Student: A tryptophan near the C-terminus of our target, the ribosomal silencing factor RsfS, touches two helices of the starting minibinder. How do we judge changes to this interface?

The target sequence: MSINTEGRKADTPGQSPVESSQPGHASTEALEELIVAALEDDKAEDIVAIDLSGKSSVTDTMIIASGRSNRHVGAIADHVIRKLKEEGHGSAKVEGLKTCDWVLIDAGDVVVHLFRPEVRDFYDLEKMWSVSPDSLS

The starting binder: MSRRELFKKFEKEILKRLFERGIKGRVGARGILSLVLVQFANFLEELEERGIEYDEEEVIEKFLEAFDERLEAYIEKIKEQQ

Predicted starting complex, target first:
């Protein structure tokens, strides 16, 4: 049983013991965990992480979460941005902060969508871009 | 075609449309792309779960038709956010 998911120390002796330096692209999982932790700390709702590897040439993981209000969405976004900077990902690109109806944080390998629930539900971005299977049969 | 090639073809067509419609900034295009790719993946999984055979080019065409129809509504909403 691997304990890398619960422990701070690597369980694999072949790993570099000083790999505490800045993570590269191969550490998408660490970046995802960092972002999810920040979202949970700020009480973001309905957090979903979706693996896009093999489906996108530009992004490995998409994270979707909701905030209860424009101010809450903004606070969550600010915290995620700060955490990214602290961990060496300070070049993240951000869009939507003016209104905080839909904020996009592009950290390269990981993209974060933050919505108010009303925006998420009303536009139903999942339904907006979906196609009914019945339309093909 | 392989599943990876199918998604690359779809991704290319979506990105082409986003650029042609003048979506501001690549961050906006990446946001839409990620949502659309998830819906495309879910659609394929639903067809497979229901045992519906599909032609890959027809599925792409169907999704692109729906995407074109919905992109105008999205562009209007983005303009309101500016």
């Amino acid at each position: 049983m691997s304990i890398n998911t619960e422990g701070r120390k690597a369980d694999t002796p072949g790993q570099s013991p000083v790999e505490s330096s800045q993570p590269g692209h191969a550490s998408t999982e660490a970046l995802e965990e960092l972002i999810v932790a920040a979202l949970e700390d700020d009480k973001a709702e309905d957090i979903v992480a979706i693996d896009l590897s093999g489906k996108s040439s530009v992004t490995d993981t998409m994270i979707i979460a909701s905030g209860r209000s424009n101010r809450h969405v903004g606070a969550i976004a600010d915290h995620v941005i700060r955490k990214l900077k602290e961990e060496g990902h300070g070049s993240a690109k951000v869009e939507g902060l003016k209104t905080c109806d839909w904020v996009l944080i592009d950290a390269g390998d990981v993209v974060v969508h933050l919505f108010r629930p009303e925006v998420r539900d009303f536009y139903d971005l999942e339904k907006m871009w979906s196609v009914s299977p019945d339309s093909l049969s | 075609m392989s599943r990876r090639e199918l998604f690359k073809k779809f991704e290319k067509e979506i990105l082409k449309r986003l650029f042609e419609r003048g979506i501001k900034g690549r961050v906006g295009a990446r946001g839409i792309l990620s949502l659309v790719l998830v819906q495309f993946a879910n659609f394929l999984e639903e067809l497979e779960e229901r045992g519906i055979e599909y032609d890959e080019e027809e599925v792409i065409e169907k999704f692109l038709e729906a995407f074109d129809e919905r992109l105008e509504a999205y562009i209007e909403k983005i303009k309101e956010q500016q």

Tutor: All structures and outcomes here are computed, not measured. That tryptophan is Trp129, and the binder's second and third helices lie against it. Helix 2 also crosses the target's strands, while helix 1 meets the target loop around Ser56.

Student: What happens with S34A+Q81Y?

Tutor: This candidate is predicted to weaken binding relative to the start. Binder Ser34, in helix 2, rests on target Met62 and hydrogen-bonds to His113, while binder Gln81, in helix 3, only grazes the target near Trp102. Losing the serine hydroxyl could matter, but the candidate has no reliable placement and the two changes cannot be separated.

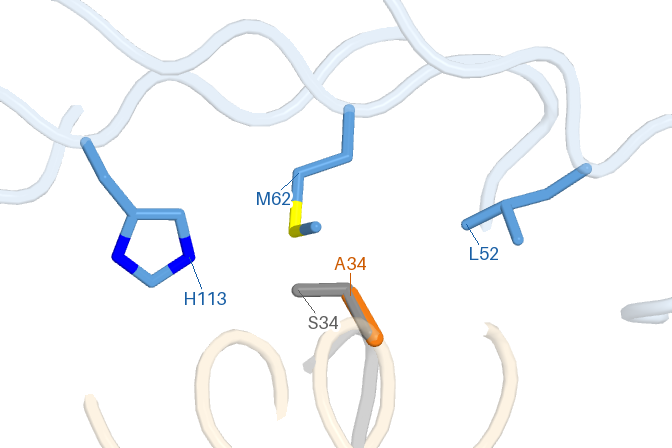
S34A beside target Met62 and His113, with the old side chain gray, the new one orange and target residues blue. Each close-up shows one of several predicted models, with close polar atoms joined by dashes; a bond that most other predictions lack is treated as absent in the text.

Student: And E11R, in helix 1?

Tutor: It is less likely to bind, by the model. Binder Glu11 hydrogen-bonds to target Ser56 and Ser57, including the latter's backbone. The arginine's contacts are uncertain, but a longer, positive hydrogen-bond donor is probably a poor substitute for a carboxylate that accepts bonds from this loop.

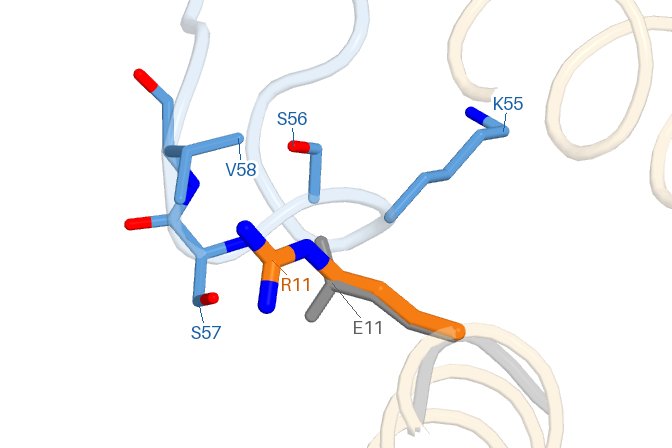
E11R laid onto the earlier design's pose, near target Ser56 and Ser57.

Student: How does F43W fare?

Tutor: It comes out about level in the prediction. Binder Phe43, in helix 2, lies against Val131, Ser132, Pro133 and Leu136 in the target's tail. Tryptophan keeps Val131 and Leu136 and bonds to the Val131 backbone. Other binder residues gain tail contacts, while binder Glu11 loses part of its hold on the serine loop, so gains and losses may cancel.

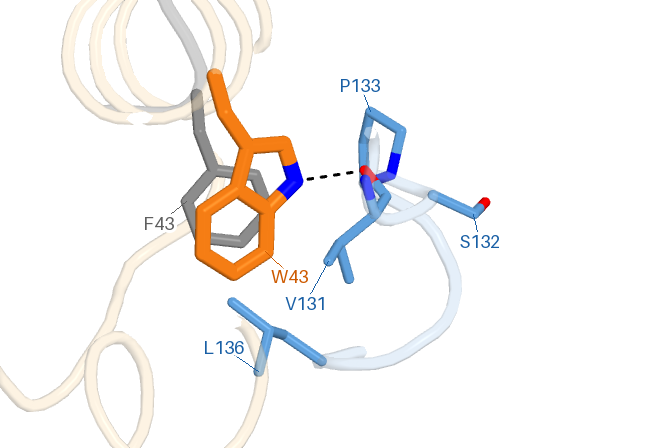
F43W with target Val131, Ser132, Pro133 and Leu136.

Student: What about E46Y+L71M?

Tutor: Predicted binding is essentially unchanged, and the start remains the current lead. In helix 2, tyrosine touches target Pro133 as glutamate does. In helix 3, Leu71 only brushes target Trp129, and methionine finds no lasting partner. Elsewhere the binder gains contacts with target Met128 and Leu136 but loses some with Trp129.

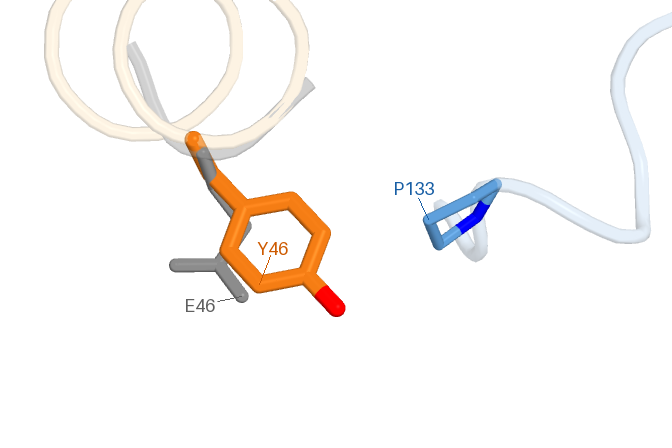
E46Y next to target Pro133.

Student: What does G31S do?

Tutor: It is predicted to destabilize the complex. Binder Gly31, in helix 2, sits lightly against target Leu104 and His113. Glycine lets a helix approach a sheet closely, so even serine may crowd this spot, though there is no dependable structure to confirm that.

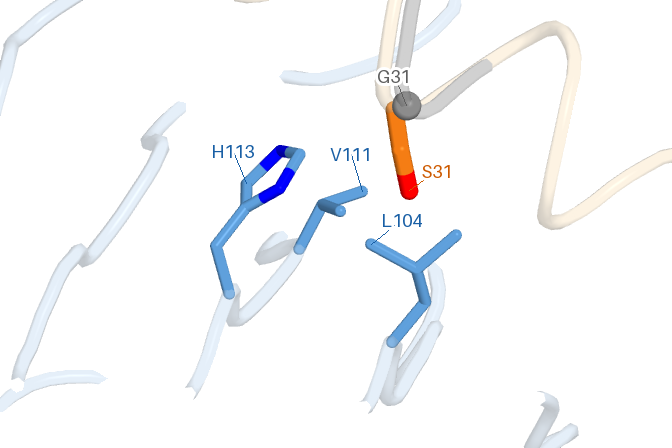
G31S with target Leu104, Val111 and His113.

Student: And the pair E11P+F43Q?

Tutor: It comes out far behind in the prediction, with no convincing binding arrangement. The binder gives up both the carboxylate facing target Ser56 and Ser57 and the ring lying on the target's tail. Proline may also distort helix 1, but neither change is tested alone.

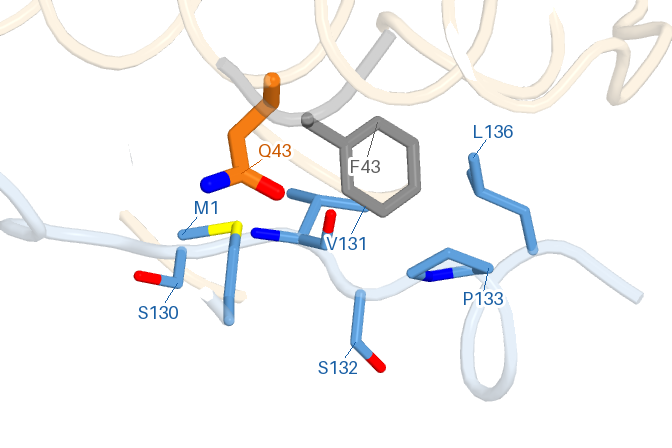
F43Q near target Val131, Pro133 and Leu136.

Student: How about G31H+Q81R?

Tutor: That is predicted to diminish binding. Both original residues touch the target only lightly, Gly31 near target His113 and Gln81 near target Trp102, and their replacements cannot be placed with confidence. Crowding by histidine would agree with G31S, although the arginine may contribute.

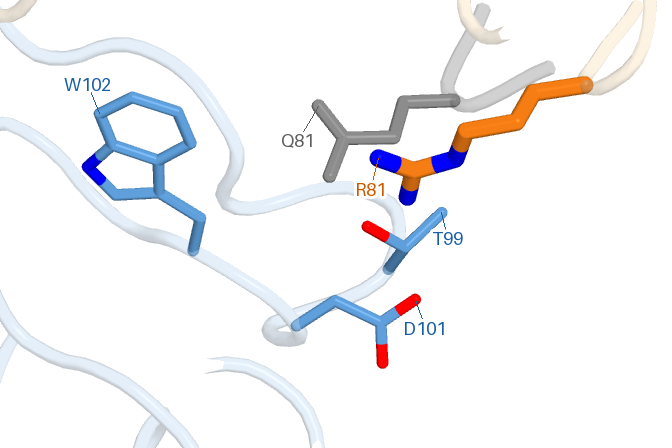
Q81R laid onto the earlier design's pose, with target Thr99, Asp101 and Trp102.

Student: Where does F7M+L35A land?

Tutor: Behind the start in the prediction. Binder Phe7, in helix 1, leans on target Lys55, and binder Leu35, in helix 2, nestles among target Met62, Trp102, His113 and Trp129. The new arrangement is unresolved. Alanine plausibly leaves that largely hydrophobic pocket underfilled, but the missing phenyl ring could matter too.

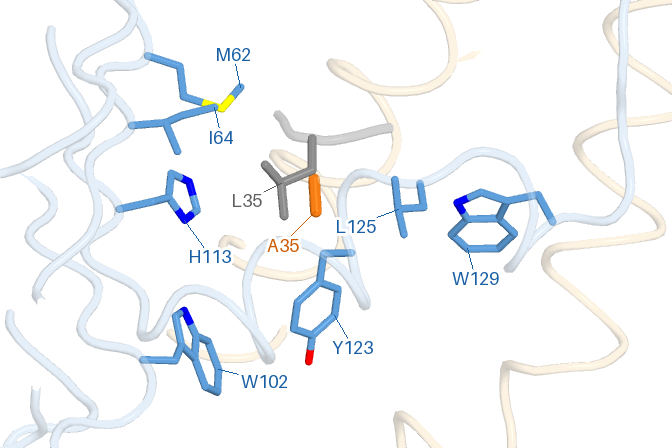
L35A among target Met62, Trp102, His113 and Trp129.

Student: What about Q81M by itself?

Tutor: It is predicted to strengthen binding greatly, and it becomes the current lead. Where glutamine only skims the surface, binder Met81 settles against target Gly96, Trp102 and Leu104, and its backbone hydrogen-bonds to that of Gly96. A flexible, nonpolar side chain seems to suit this patch and anchor the end of helix 3. Binder Lys77 also gains a salt bridge to target Asp101, although some packing on target Trp129 is lost.

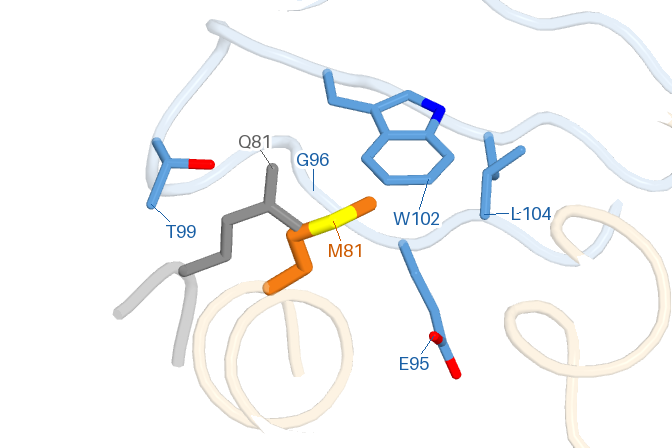
Q81M, with the old binder laid onto the new pose, beside target Gly96, Trp102 and Leu104.

Student: With Met81 carried forward, what does S34Y+Y74S do?

Tutor: It is predicted to destabilize the complex severely. Binder Tyr34 touches more of the target, including Val58, Leu104 and Val111, and bonds to Asp106 instead of His113. In helix 3, Ser74 touches target Met128, giving up tyrosine's packing on Tyr123 and Leu125 and its bond to the Tyr123 backbone. The binder shifts, perhaps to accommodate the ring at 34, so added contacts need not mean a better fit.

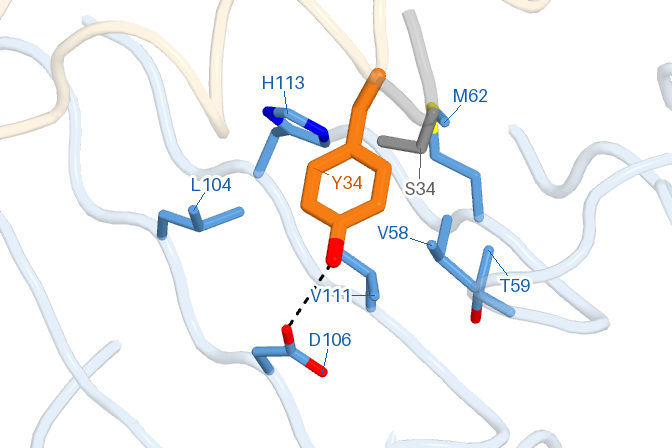
S34Y with target Val58, Met62, Asp106 and His113.

Student: And G31A+E69K?

Tutor: This candidate is far less likely to bind, by the model. In the current lead, the backbone of binder Gly31 hydrogen-bonds to target His113; alanine loses that bond and presses on Leu104. In helix 3, Lys69 reaches target Met128, whereas glutamate has no steady partner. Binder Arg30 also loses its bond to target Thr59. Given G31S, I suspect the added methyl group, though the pair does not isolate it.

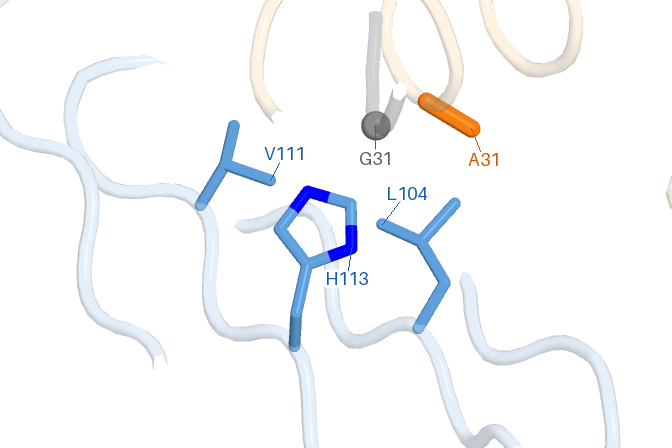
G31A beside target Leu104, Val111 and His113.

Student: What comes of L33I?

Tutor: Predicted binding stays about the same. Binder Leu33, in helix 2, grazes target Ser56 and Val58, and isoleucine grazes just Val58. Swapping similar side chains at the rim apparently matters little.

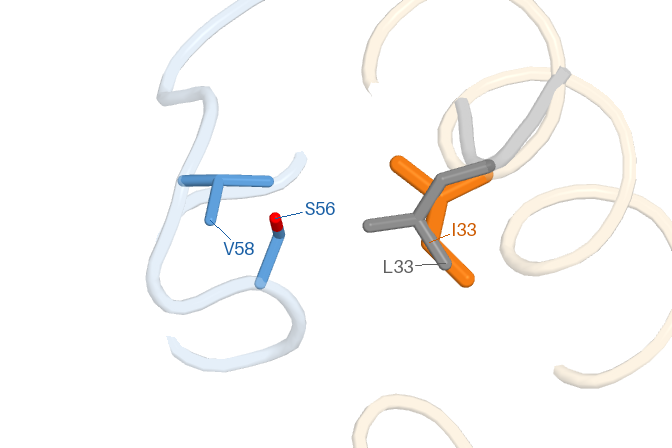
L33I near target Ser56 and Val58.

Student: How does F43K compare?

Tutor: It roughly ties with the current lead in the prediction and is not kept. Lysine retains target Val131 and adds Trp129, but lets go of Ser132, Pro133 and Leu136. Other helix 2 residues gain packing on target Leu52, Val58 and Phe115, which may compensate, while binder Arg30 again loses its bond to target Thr59. An aromatic ring appears optional at 43.

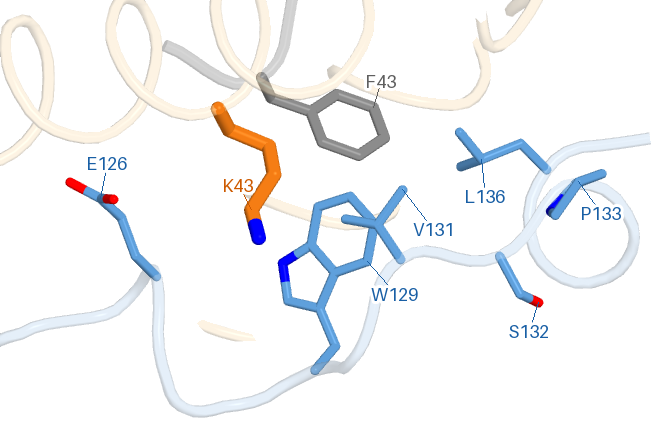
F43K with target Trp129, Val131, Pro133 and Leu136.

Student: What about K77G, in helix 3?

Tutor: It is predicted to weaken binding. Binder Lys77 pairs its charge with target Asp101 and lays its chain against Trp102 and Tyr123. Glycine loses the salt bridge and hardly reaches those rings, and binder Met81 loses its backbone bond to target Gly96. Glycine's flexibility may further loosen this end of the helix.

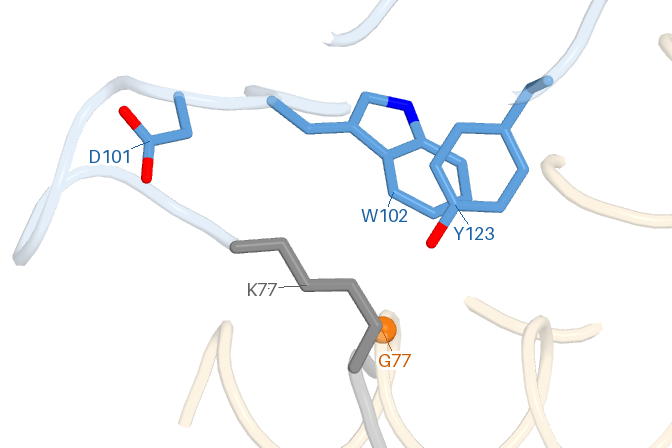
K77G beside target Asp101, Trp102 and Tyr123.

Student: And E11A+M81H?

Tutor: That pair is predicted to diminish binding sharply, leaving no trustworthy placement. Alanine cannot make glutamate's hydrogen bonds to target Ser56 and Ser57, and histidine is more polar and rigid than the methionine on target Trp102 and Leu104. Two separate anchors are probably disturbed at once, in unknown proportions.

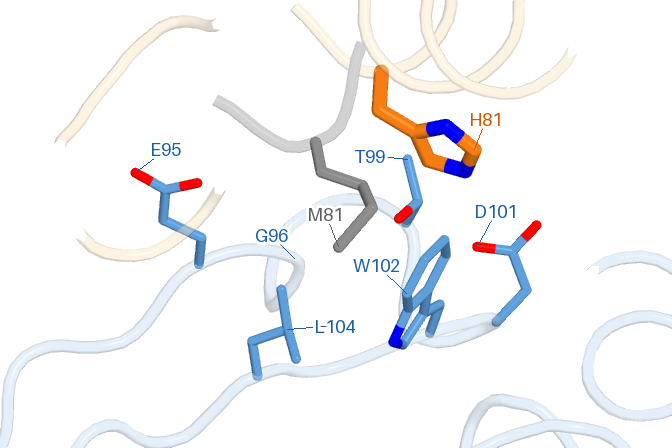
M81H laid onto the earlier design's pose, near target Gly96, Trp102 and Leu104.

Student: What happens with R30K+Y74L?

Tutor: It is predicted to boost binding, and both changes join Met81 in the current lead. In helix 2, Lys30 keeps arginine's salt bridge to target Asp106 and its bonds to the Val58 and Gly108 backbones, dropping the one to Thr59. Binder Leu74 still touches target Tyr123, but trades the bond to its backbone and the Leu125 contact for packing on Met128 and Trp129. Binder Glu58 also gains contacts with target Leu136 and Ser137. Leucine may fit that nonpolar cluster better, but the credit belongs to the pair.

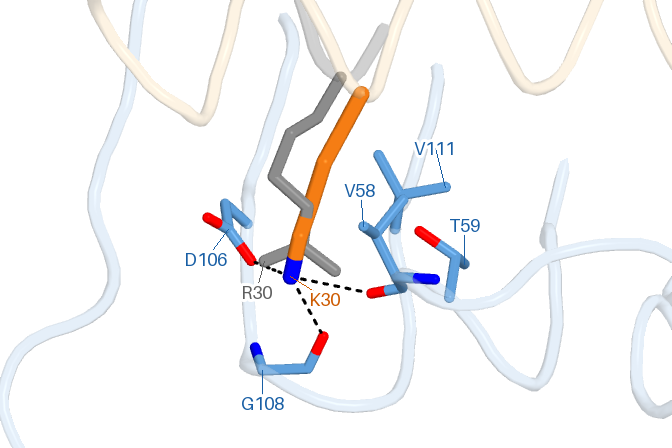
R30K with target Val58, Thr59, Asp106 and Gly108.

Student: And R4K+R50Q on that background?

Tutor: The prediction shows no clear difference, so neither change is kept. At binder position 4, in helix 1, both side chains merely brush target Gly54. In helix 2, Arg50 rests on target Pro133, which glutamine scarcely reaches. Both positions look peripheral.

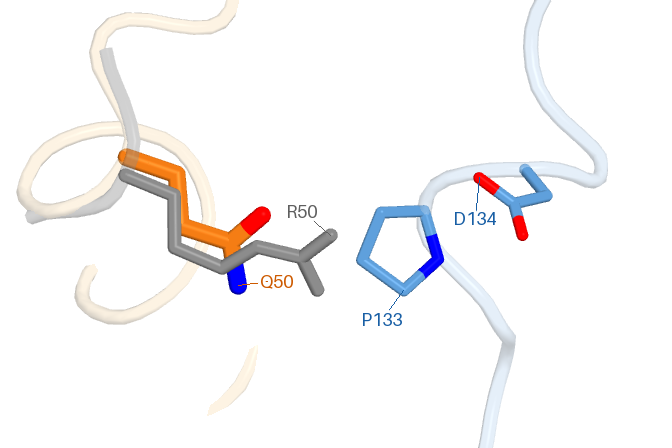
R50Q near target Pro133 and Asp134.

Student: Which design stands best overall?

Tutor: The one carrying R30K+Y74L+Q81M. It comes out far ahead of the start in the prediction, with a confidently modelled interface.

Its sequence: MSRRELFKKFEKEILKRLFERGIKGRVGAKGILSLVLVQFANFLEELEERGIEYDEEEVIEKFLEAFDERLEALIEKIKEMQ

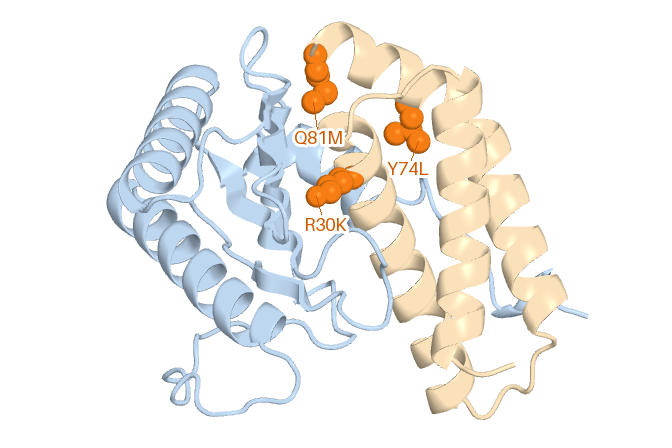
The whole final complex, with the target pale blue, the binder pale orange and the side chains changed by R30K+Y74L+Q81M as orange spheres.

Student: So what does this target want from a binder?

Tutor: The predictions favor a helix 2 lying close against the target's strands, with glycine at 31 and a small hydrogen-bonding serine at 34 facing target His113, and leucine at 35 between target Met62 and Trp102. They favor polar anchors alongside: glutamate at 11 for the target's serine loop, and a positive side chain at 30 for target Asp106.

On helix 3, the clearest predicted gain is methionine at 81 against target Trp102 and Leu104. It is supported by lysine at 77 for target Asp101 and, in combination with Lys30, leucine at 74 for target Tyr123, Met128 and Trp129. Binder positions 4, 33, 43, 46, 50 and 71 tolerate some variation without predicted benefit.

The predictions argue against adding a side chain at 31, reversing the charge at 11 or removing the lysine at 77. Less certainly, because the evidence comes from paired changes, they also discourage replacing Ser34, shrinking Leu35 or putting a polar side chain at 81.